# Side-chain swaps in a nanobody against a phosphopantetheine attachment site

The target is a phosphopantetheine attachment site from Streptosporangiales.

Target sequence: MPEPATGVFTLEDLRSMLRVDDADELTESTVDKEFEYLGYDSLAKYELISQLVRRHGIQISEETMVHLHTPRQAIDHINSLLAAASDNAVRS

Starting nanobody, numbered sequentially along the chain: QVQLQESGGGLVQAGGSLRLSCAASGNTSGLFSFGWYRQAPGKEREFVAAIFSNGNTKYADSVKGRFTISRDNAKNTVYLQMNSLKPEDTAVYYCASLSTGYWGQGTQVTVSS

Structure prediction before any mutation:
């Protein structure tokens, strides 16, 4: 019955974690646009890294974050890390 | 609006195989990564497999080497090939769109000894 709240990272989760002056820019139609084009700078990305550690217990290096150019790339990478973390013996 | 529909479940003897399908319909433009999960009676739902937009896959340790996730983009369908099935694989299997949080209704897989 309960839906899985943990182990899945959605576009809505990404939107909630980024500092966004205009939330409408981060939508399904913009998932392939680069973060810089959408107005997200490196400060926003550092804040995302910090929240991922705190809320999900996963770490993304600064070097890796540089290569995540679009929302799609970030969402896929985060879900890949969450899948590995959700294996039975793995903790945060 | 997106709908995910699983199919291919059923009763199978231990050692047998099944292939599950997850067909996505509706506005599928935001769907780019998918996962399979399962839940046995009295247990928490657990991760089984995932496939990402770049084609990379991940598997739970309990199914590695026996299960294979794949997709057919032209059909908007994700598959789970389950080989060498064991009674412990008995569960309701759910397909999920990881990018959007949509879930299918589930399909029952029962593996008899």
């Amino acid at each position: 019955m309960p839906e899985p709240a943990t182990g899945v990272f959605t576009l809505e989760d990404l939107r909630s974690m980024l500092r966004v002056d205009d939330a409408d820019e981060l939508t399904e139609s913009t998932v392939d646009k680069e973060f810089e084009y959408l107005g997200y700078d490196s400060l926003a990305k550092y804040e995302l890294i910090s929240q991922l550690v705190r809320r999900h217990g996963i770490q993304i290096s600064e070097e890796t974050m540089v290569h995540l150019h679009t929302p799609r790339q970030a969402i896929d990478h985060i879900n890949s890390l969450l899948a590995a973390a959700s294996d039975n013996a793995v903790r945060s | 609006q997106v709908q995910l529909q699983e199919s291919g479940g059923g009763l199978v003897q231990a050692g047998g195989s099944l292939r599950l399908s997850c067909a996505a319909s509706g506005n599928t433009s935001g769907l780019f990564s998918f996962g399979w999960y399962r839940q046995a009676p009295g247990k928490e739902r657990e991760f089984v497999a995932a496939i990402f937009s770049n084609g990379n896959t991940k598997y739970a340790d309990s199914v590695k080497g026996r299960f294979t996730i794949s997709r057919d983009n032209a059909k908007n369908t994700v598959y789970l090939q389950m080989n060498s099935l064991k009674p412990e694989d008995t569960a309701v299997y759910y397909c999920a769109s990881l990018s959007t949080g949509y879930w299918g209704q589930g399909t029952q897989v029962t593996v008899s000894s």

Nothing here is measured in a lab: structures and outcomes alike are computed predictions.

## Round 1

F52N replaces the binder's CDR2 phenylalanine, which rests on Asp76, Asn79 and Ser80 of a target helix. The variant is predicted to lose much of its affinity, and the starting design remains the incumbent. No reliable pose emerges. Probably a small amide cannot cover the helix surface as the ring does.

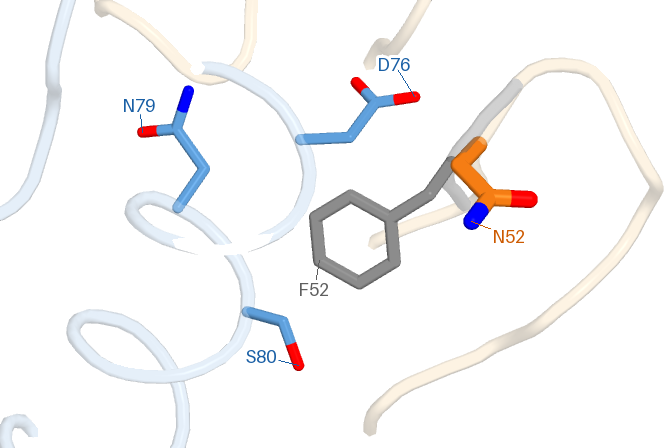
F52N laid onto the earlier pose by target Asp76, Asn79 and Ser80, with the old side chain gray, the new one orange and target residues blue. In every panel, a dashed line is a polar contact in that particular model; a bond that most other predictions lack is treated as absent in the text.

## Round 2

L98I rebranches a CDR3 leucine lying against target Val8 and Asn79. Modelled binding is badly impaired, so leucine stays. The complex has no convincing arrangement. Since the two side chains are isomers, I suspect shape: isoleucine crowds its own backbone by branching at the beta carbon.

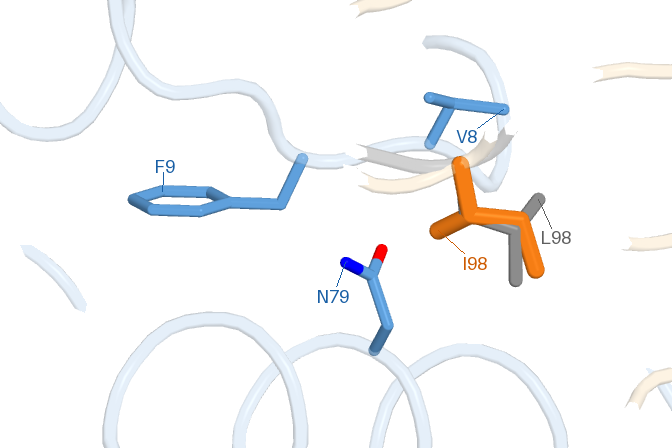
L98I near target Val8, Phe9 and Asn79.

## Round 3

F32V shrinks the CDR1 residue that contacts target Arg72, Ile75 and Asp76. From what the model says, this greatly diminishes binding, and the swap is dropped. Again the placement is uncertain. Valine is hydrophobic, but presumably too short to span this patch.

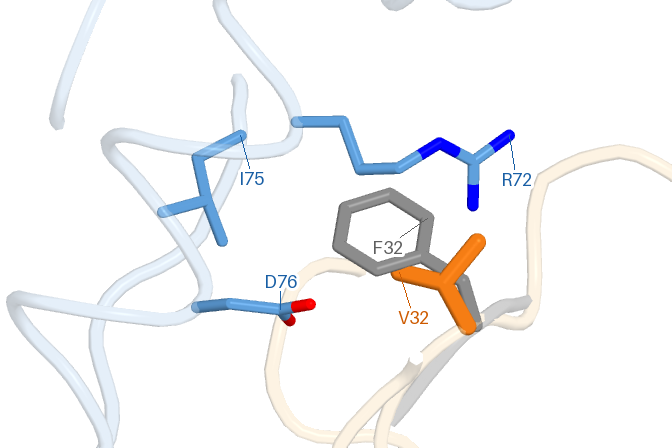
F32V laid onto the earlier pose by target Arg72, Ile75 and Asp76.

## Round 4

F32W enlarges that same ring over target Arg72, Ile75 and Asp76. Predicted engagement improves, making this the new incumbent.

Trp32 keeps the packing on Arg72 and Ile75, reaches target Val31 and hydrogen-bonds to Asp76. Binder Ser33 gives up its own bond to Asp76, while framework Trp103 picks up target Ala5. The indole likely suits this spot because it offers both a broad nonpolar face and an NH for the carboxylate.

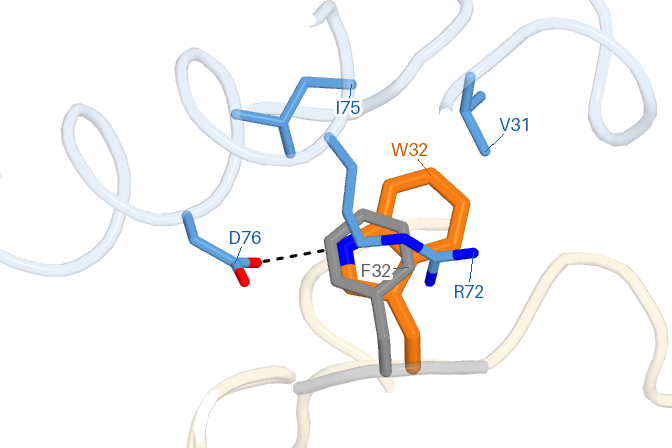
F32W among target Val31, Arg72, Ile75 and Asp76.

## Round 5

L98I returns in the Trp32 background, where the binder's leucine packs only on target Asn79. The swap sharply reduces computed binding, and the incumbent stands. This time there is a pose, with Ile98 touching both Asn79 and target Val8. Those contacts don't explain the loss, though it agrees with round 2.

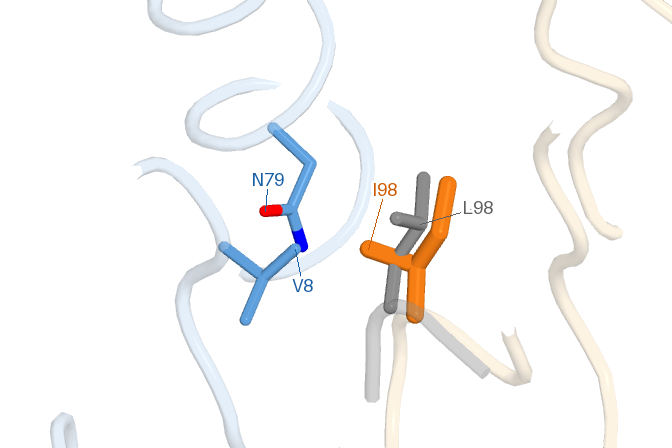
L98I beside target Val8 and Asn79.

## Round 6

G101Q adds a side chain to a CDR3 glycine that only grazes target Val8 and Thr10. The variant is expected to lose a great deal of affinity and is set aside. Gln101 packs on Val8, and binder Leu98 gains a backbone hydrogen bond to target Asn79, so nothing in the contacts looks harmful. The loop may need glycine's conformational freedom.

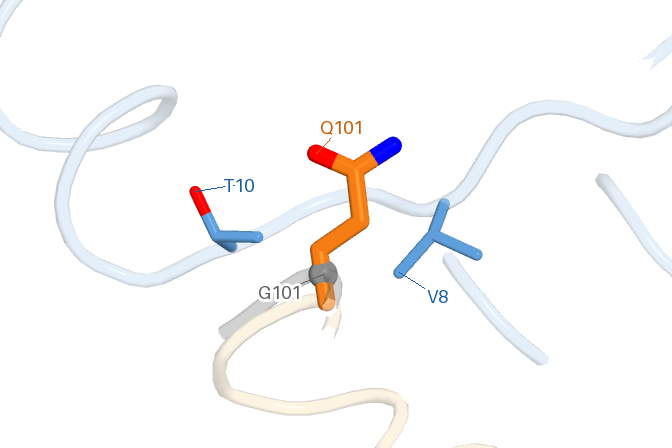
G101Q next to target Val8 and Thr10.

## Round 7

W32L, K58S and S99T arrive together. Binder Trp32 covers target Val31, Arg72 and Ile75 and bonds to Asp76; Lys58 in CDR2 leans on target Ser80; and Ser99 in CDR3 shares a main-chain hydrogen bond with target Leu11. The modelled complex binds far more weakly, so none is kept.

Leu32 merely brushes Arg72, Ser58 scarcely reaches target Ala83, and Thr99 preserves the main-chain bond. Elsewhere, binder Gly30 and Ser33 gain bonds to Arg72 and Asp76, but Ser53 loses its packing on Arg72. Removing the indole is my main suspect, although the swaps cannot be separated.

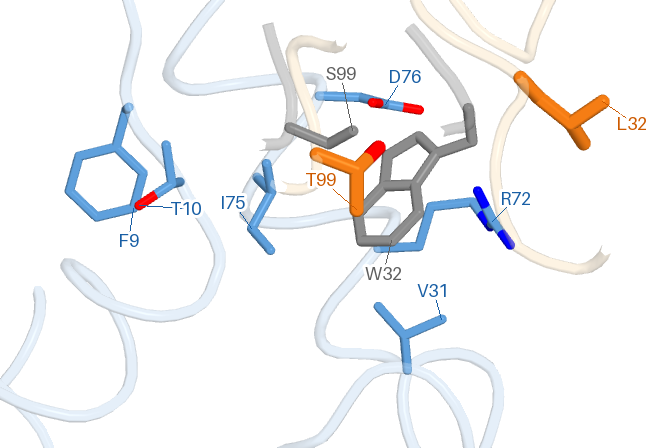
S99T and W32L with target Phe9, Thr10, Val31, Arg72, Ile75 and Asp76.

## Round 8

S99N alters the binder residue whose backbone pairs with target Leu11. The model suggests enhanced binding, and this becomes the incumbent. Asn99 makes the same backbone bond and nothing new, so the contacts leave the gain unexplained. Asparagine may favor the loop conformation that presents that bond.

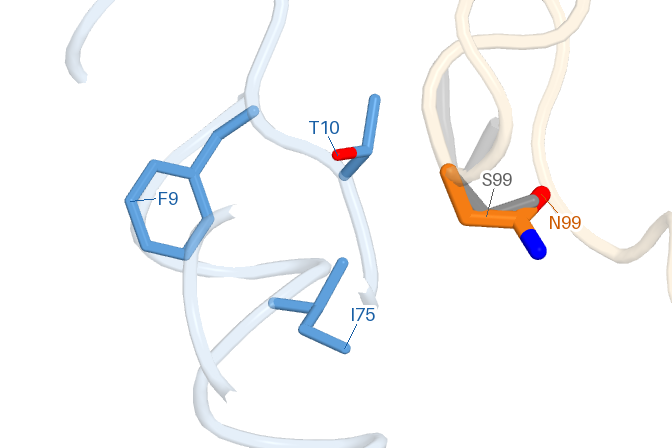
S99N near target Phe9, Thr10 and Ile75.

## Round 9

This round combines T28I, W32Y and N99T. Binder Thr28 in CDR1 has no persistent target contact, Trp32 holds its patch from target Val31 to Asp76, and Asn99 pairs with target Leu11. Predicted engagement falls far below the incumbent's, and all three are discarded.

The pose shifts. Ile28 still makes no lasting contact, Thr99 adds packing on Leu11, and Tyr32 retains only target Arg72, leaving Asp76 to binder Ser33. Tyrosine may be a poor substitute for the indole, but no swap is isolated here.

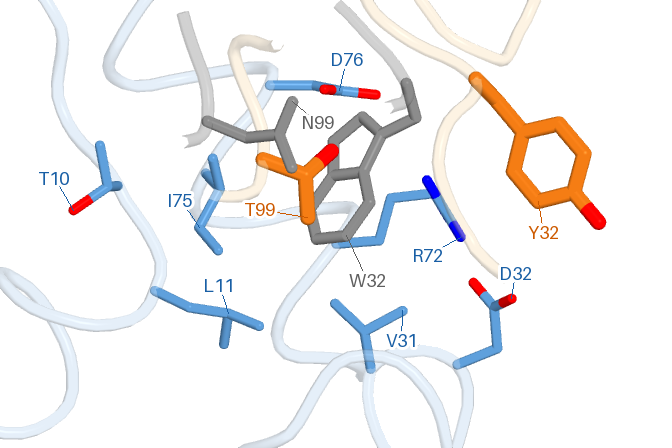
N99T and W32Y with target Thr10, Leu11, Val31, Arg72, Ile75 and Asp76.

## Round 10

S33K puts a long, positive side chain on a CDR1 serine that now only skims target Asp76. Computed binding drops steeply, and serine stays. The model finds no dependable pose. Lysine looks like a natural partner for aspartate, but there may be no room for it beside the binder's Trp32 and Phe52.

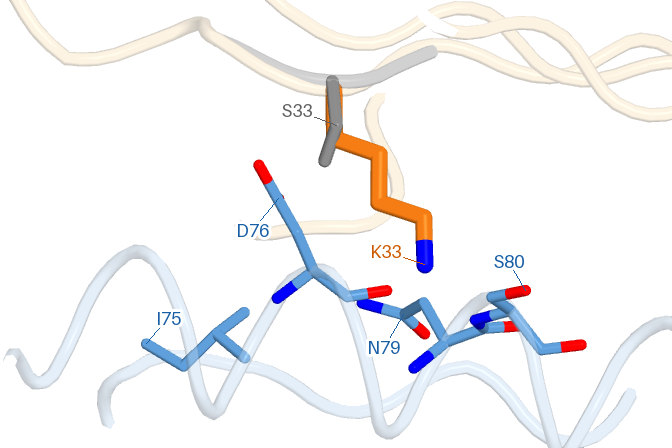
S33K laid onto the earlier pose by target Ile75, Asp76, Asn79 and Ser80.

## Round 11

N99Y places a large ring at the binder's backbone link to target Leu11. The variant is predicted to give up much affinity, leaving the incumbent in place.

Tyr99 keeps the link and packs on target Leu11, Glu28, Val31 and Ile75, while binder Trp32 loses Ile75. The two rings appear to compete for one patch, so the added contacts may come at the tryptophan's expense.

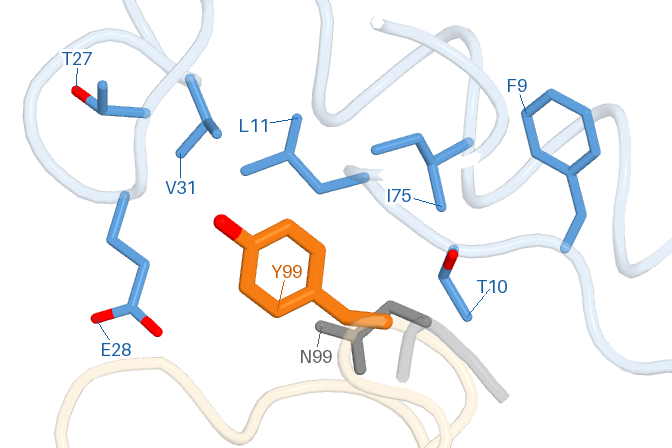
N99Y among target Leu11, Glu28, Val31 and Ile75.

## Round 12

G30S changes a CDR1 glycine in glancing contact with target Glu28. The modelled complex shows essentially unchanged binding, so the incumbent stays. Ser30 does settle against Glu28, but such a small contact with a target loop probably adds little.

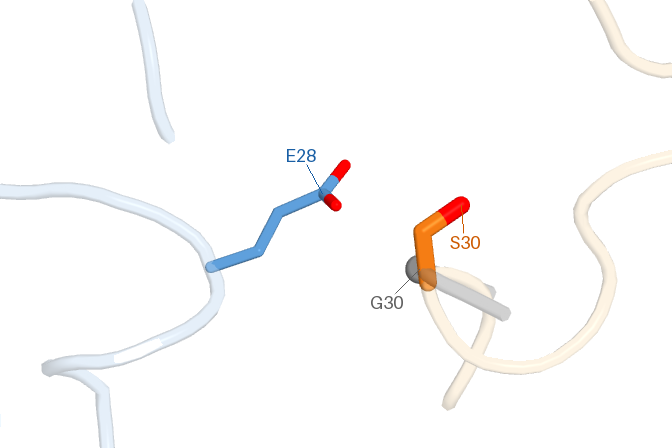
G30S beside target Glu28.

## Round 13

G30S now comes with S53F and K58Q. Binder Gly30 grazes target Glu28. Ser53 in CDR2 packs on target Arg72 and bonds to Asp76 through both backbone and side chain, while Lys58 lies across target Ser80, Ala83 and Ala84. According to the model, the trio likely strengthens binding, and all three enter the incumbent.

Ser30 packs on Glu28. Phe53 sacrifices the hydroxyl's bond but keeps the backbone one and rests on Arg72, a good neighbor for an aromatic ring. Gln58 concentrates on Ser80, hydrogen-bonding to its backbone and side chain. Since G30S alone was neutral, the CDR2 swaps probably matter most, though neither can be credited individually.

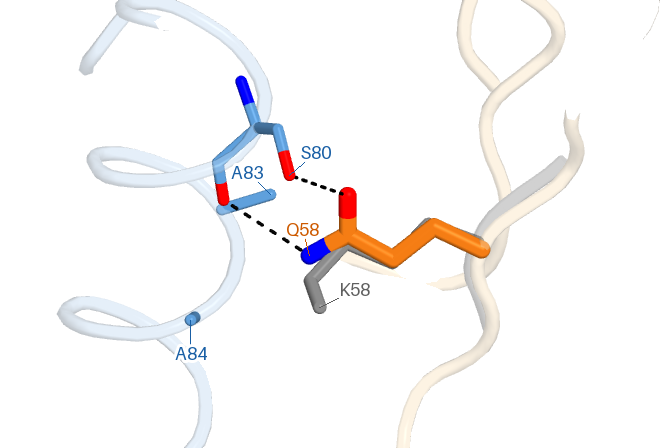
K58Q with target Ser80, Ala83 and Ala84.

## Round 14

S33E brings a negative charge to the binder serine at the edge of target Asp76. Predicted engagement is greatly reduced, and the swap is rejected. No trustworthy pose is found. Repulsion from Asp76 may contribute, but lysine fared badly too, so limited space is the simpler explanation.

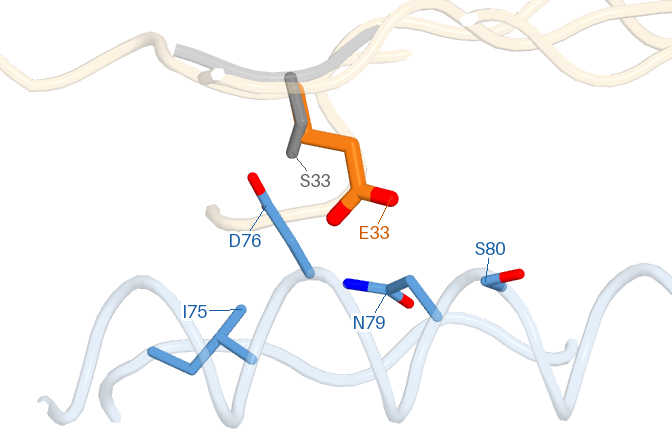
S33E laid onto the earlier pose by target Ile75, Asp76, Asn79 and Ser80.

## Round 15

F52A, F53Y and T100G are made together. Binder Phe52 covers target Asp76, Asn79 and Ser80; Phe53 engages Arg72 and Asp76; and Thr100 in CDR3 hardly touches target Thr10. The combination lowers expected binding and is not kept.

Tyr53 and Gly100 reproduce the old contacts, and binder Tyr37 and Trp103 gain target Val8, but Ala52 reaches only Asp76. The missing ring is the likeliest cause, though the accompanying swaps blur the attribution.

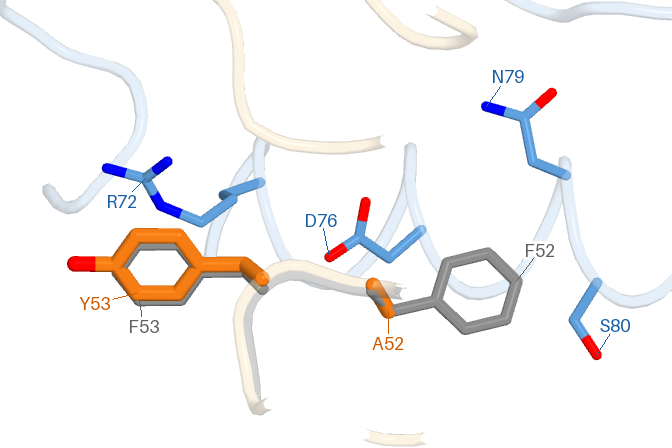
F53Y and F52A against target Arg72, Asp76, Asn79 and Ser80.

## Round 16

L98W enlarges the binder leucine resting on target Asn79. The variant is predicted to bind much less tightly, so leucine is retained. Trp98 touches both Asn79 and target Val8, but binder Phe52 loses its contact with Asn79. The indole probably crowds a site that the two binder residues had shared.

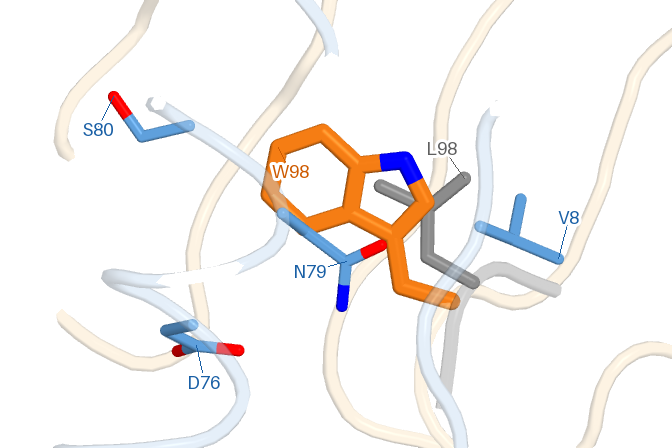
L98W near target Val8, Asp76, Asn79 and Ser80.

## Round 17

F52G strips away the binder side chain covering target Asp76, Asn79 and Ser80. Modelled binding suffers heavily, and the incumbent holds. Gly52 only brushes Asp76, and binder Gln58 loses a hydrogen bond to Ser80. The ring seems both to cover the helix and to support nearby contacts.

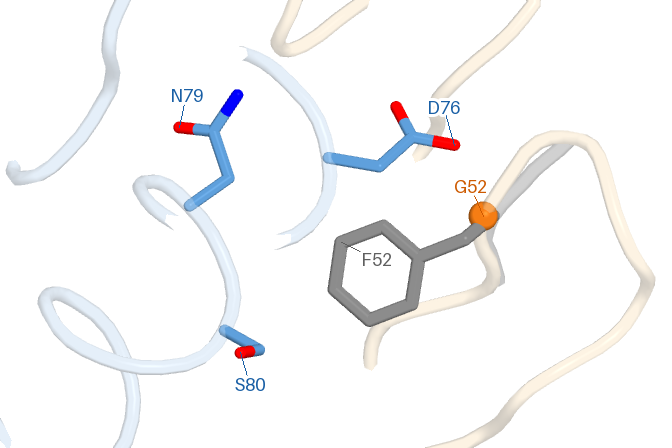
F52G by target Asp76, Asn79 and Ser80.

## The final design and what the target wants

The best design comes from round 13 and carries G30S, F32W, S53F, K58Q and S99N. It is predicted to bind far better than the start, with a confidently modelled interface.

Final sequence: QVQLQESGGGLVQAGGSLRLSCAASGNTSSLWSFGWYRQAPGKEREFVAAIFFNGNTQYADSVKGRFTISRDNAKNTVYLQMNSLKPEDTAVYYCASLNTGYWGQGTQVTVSS

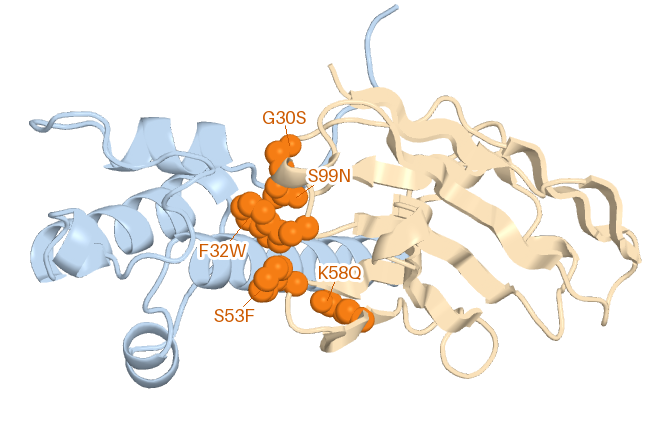
The whole final complex, target pale blue and binder pale orange, with side chains that differ from the start as orange spheres.

The predictions favor aromatic coverage of the target helix from Arg72 to Ser80. At binder position 32 they prefer tryptophan, which packs on target Val31, Arg72 and Ile75 while bonding to Asp76. At 52 they prefer phenylalanine, and at 98 leucine, both meeting target Asn79. Binder Phe53 on Arg72 and Gln58 on Ser80 are favored as part of a combination, and asparagine is the best residue tried at 99, where the backbone pairs with target Leu11.

The binder's framework extends the interface, with Phe47 on target Ala83, Glu46 on Val90 and Asp61 salt-bridged to Arg91, though close to the like-charged Asp87. These positions are untested.

The predictions argue against shrinking binder residues 32 or 52, putting long charged side chains at 33, using isoleucine or tryptophan at 98, or placing tyrosine at 99 or glutamine at 101. Extra contact alone is a poor guide: many variants that gain packing on target Val8 are predicted to bind worse.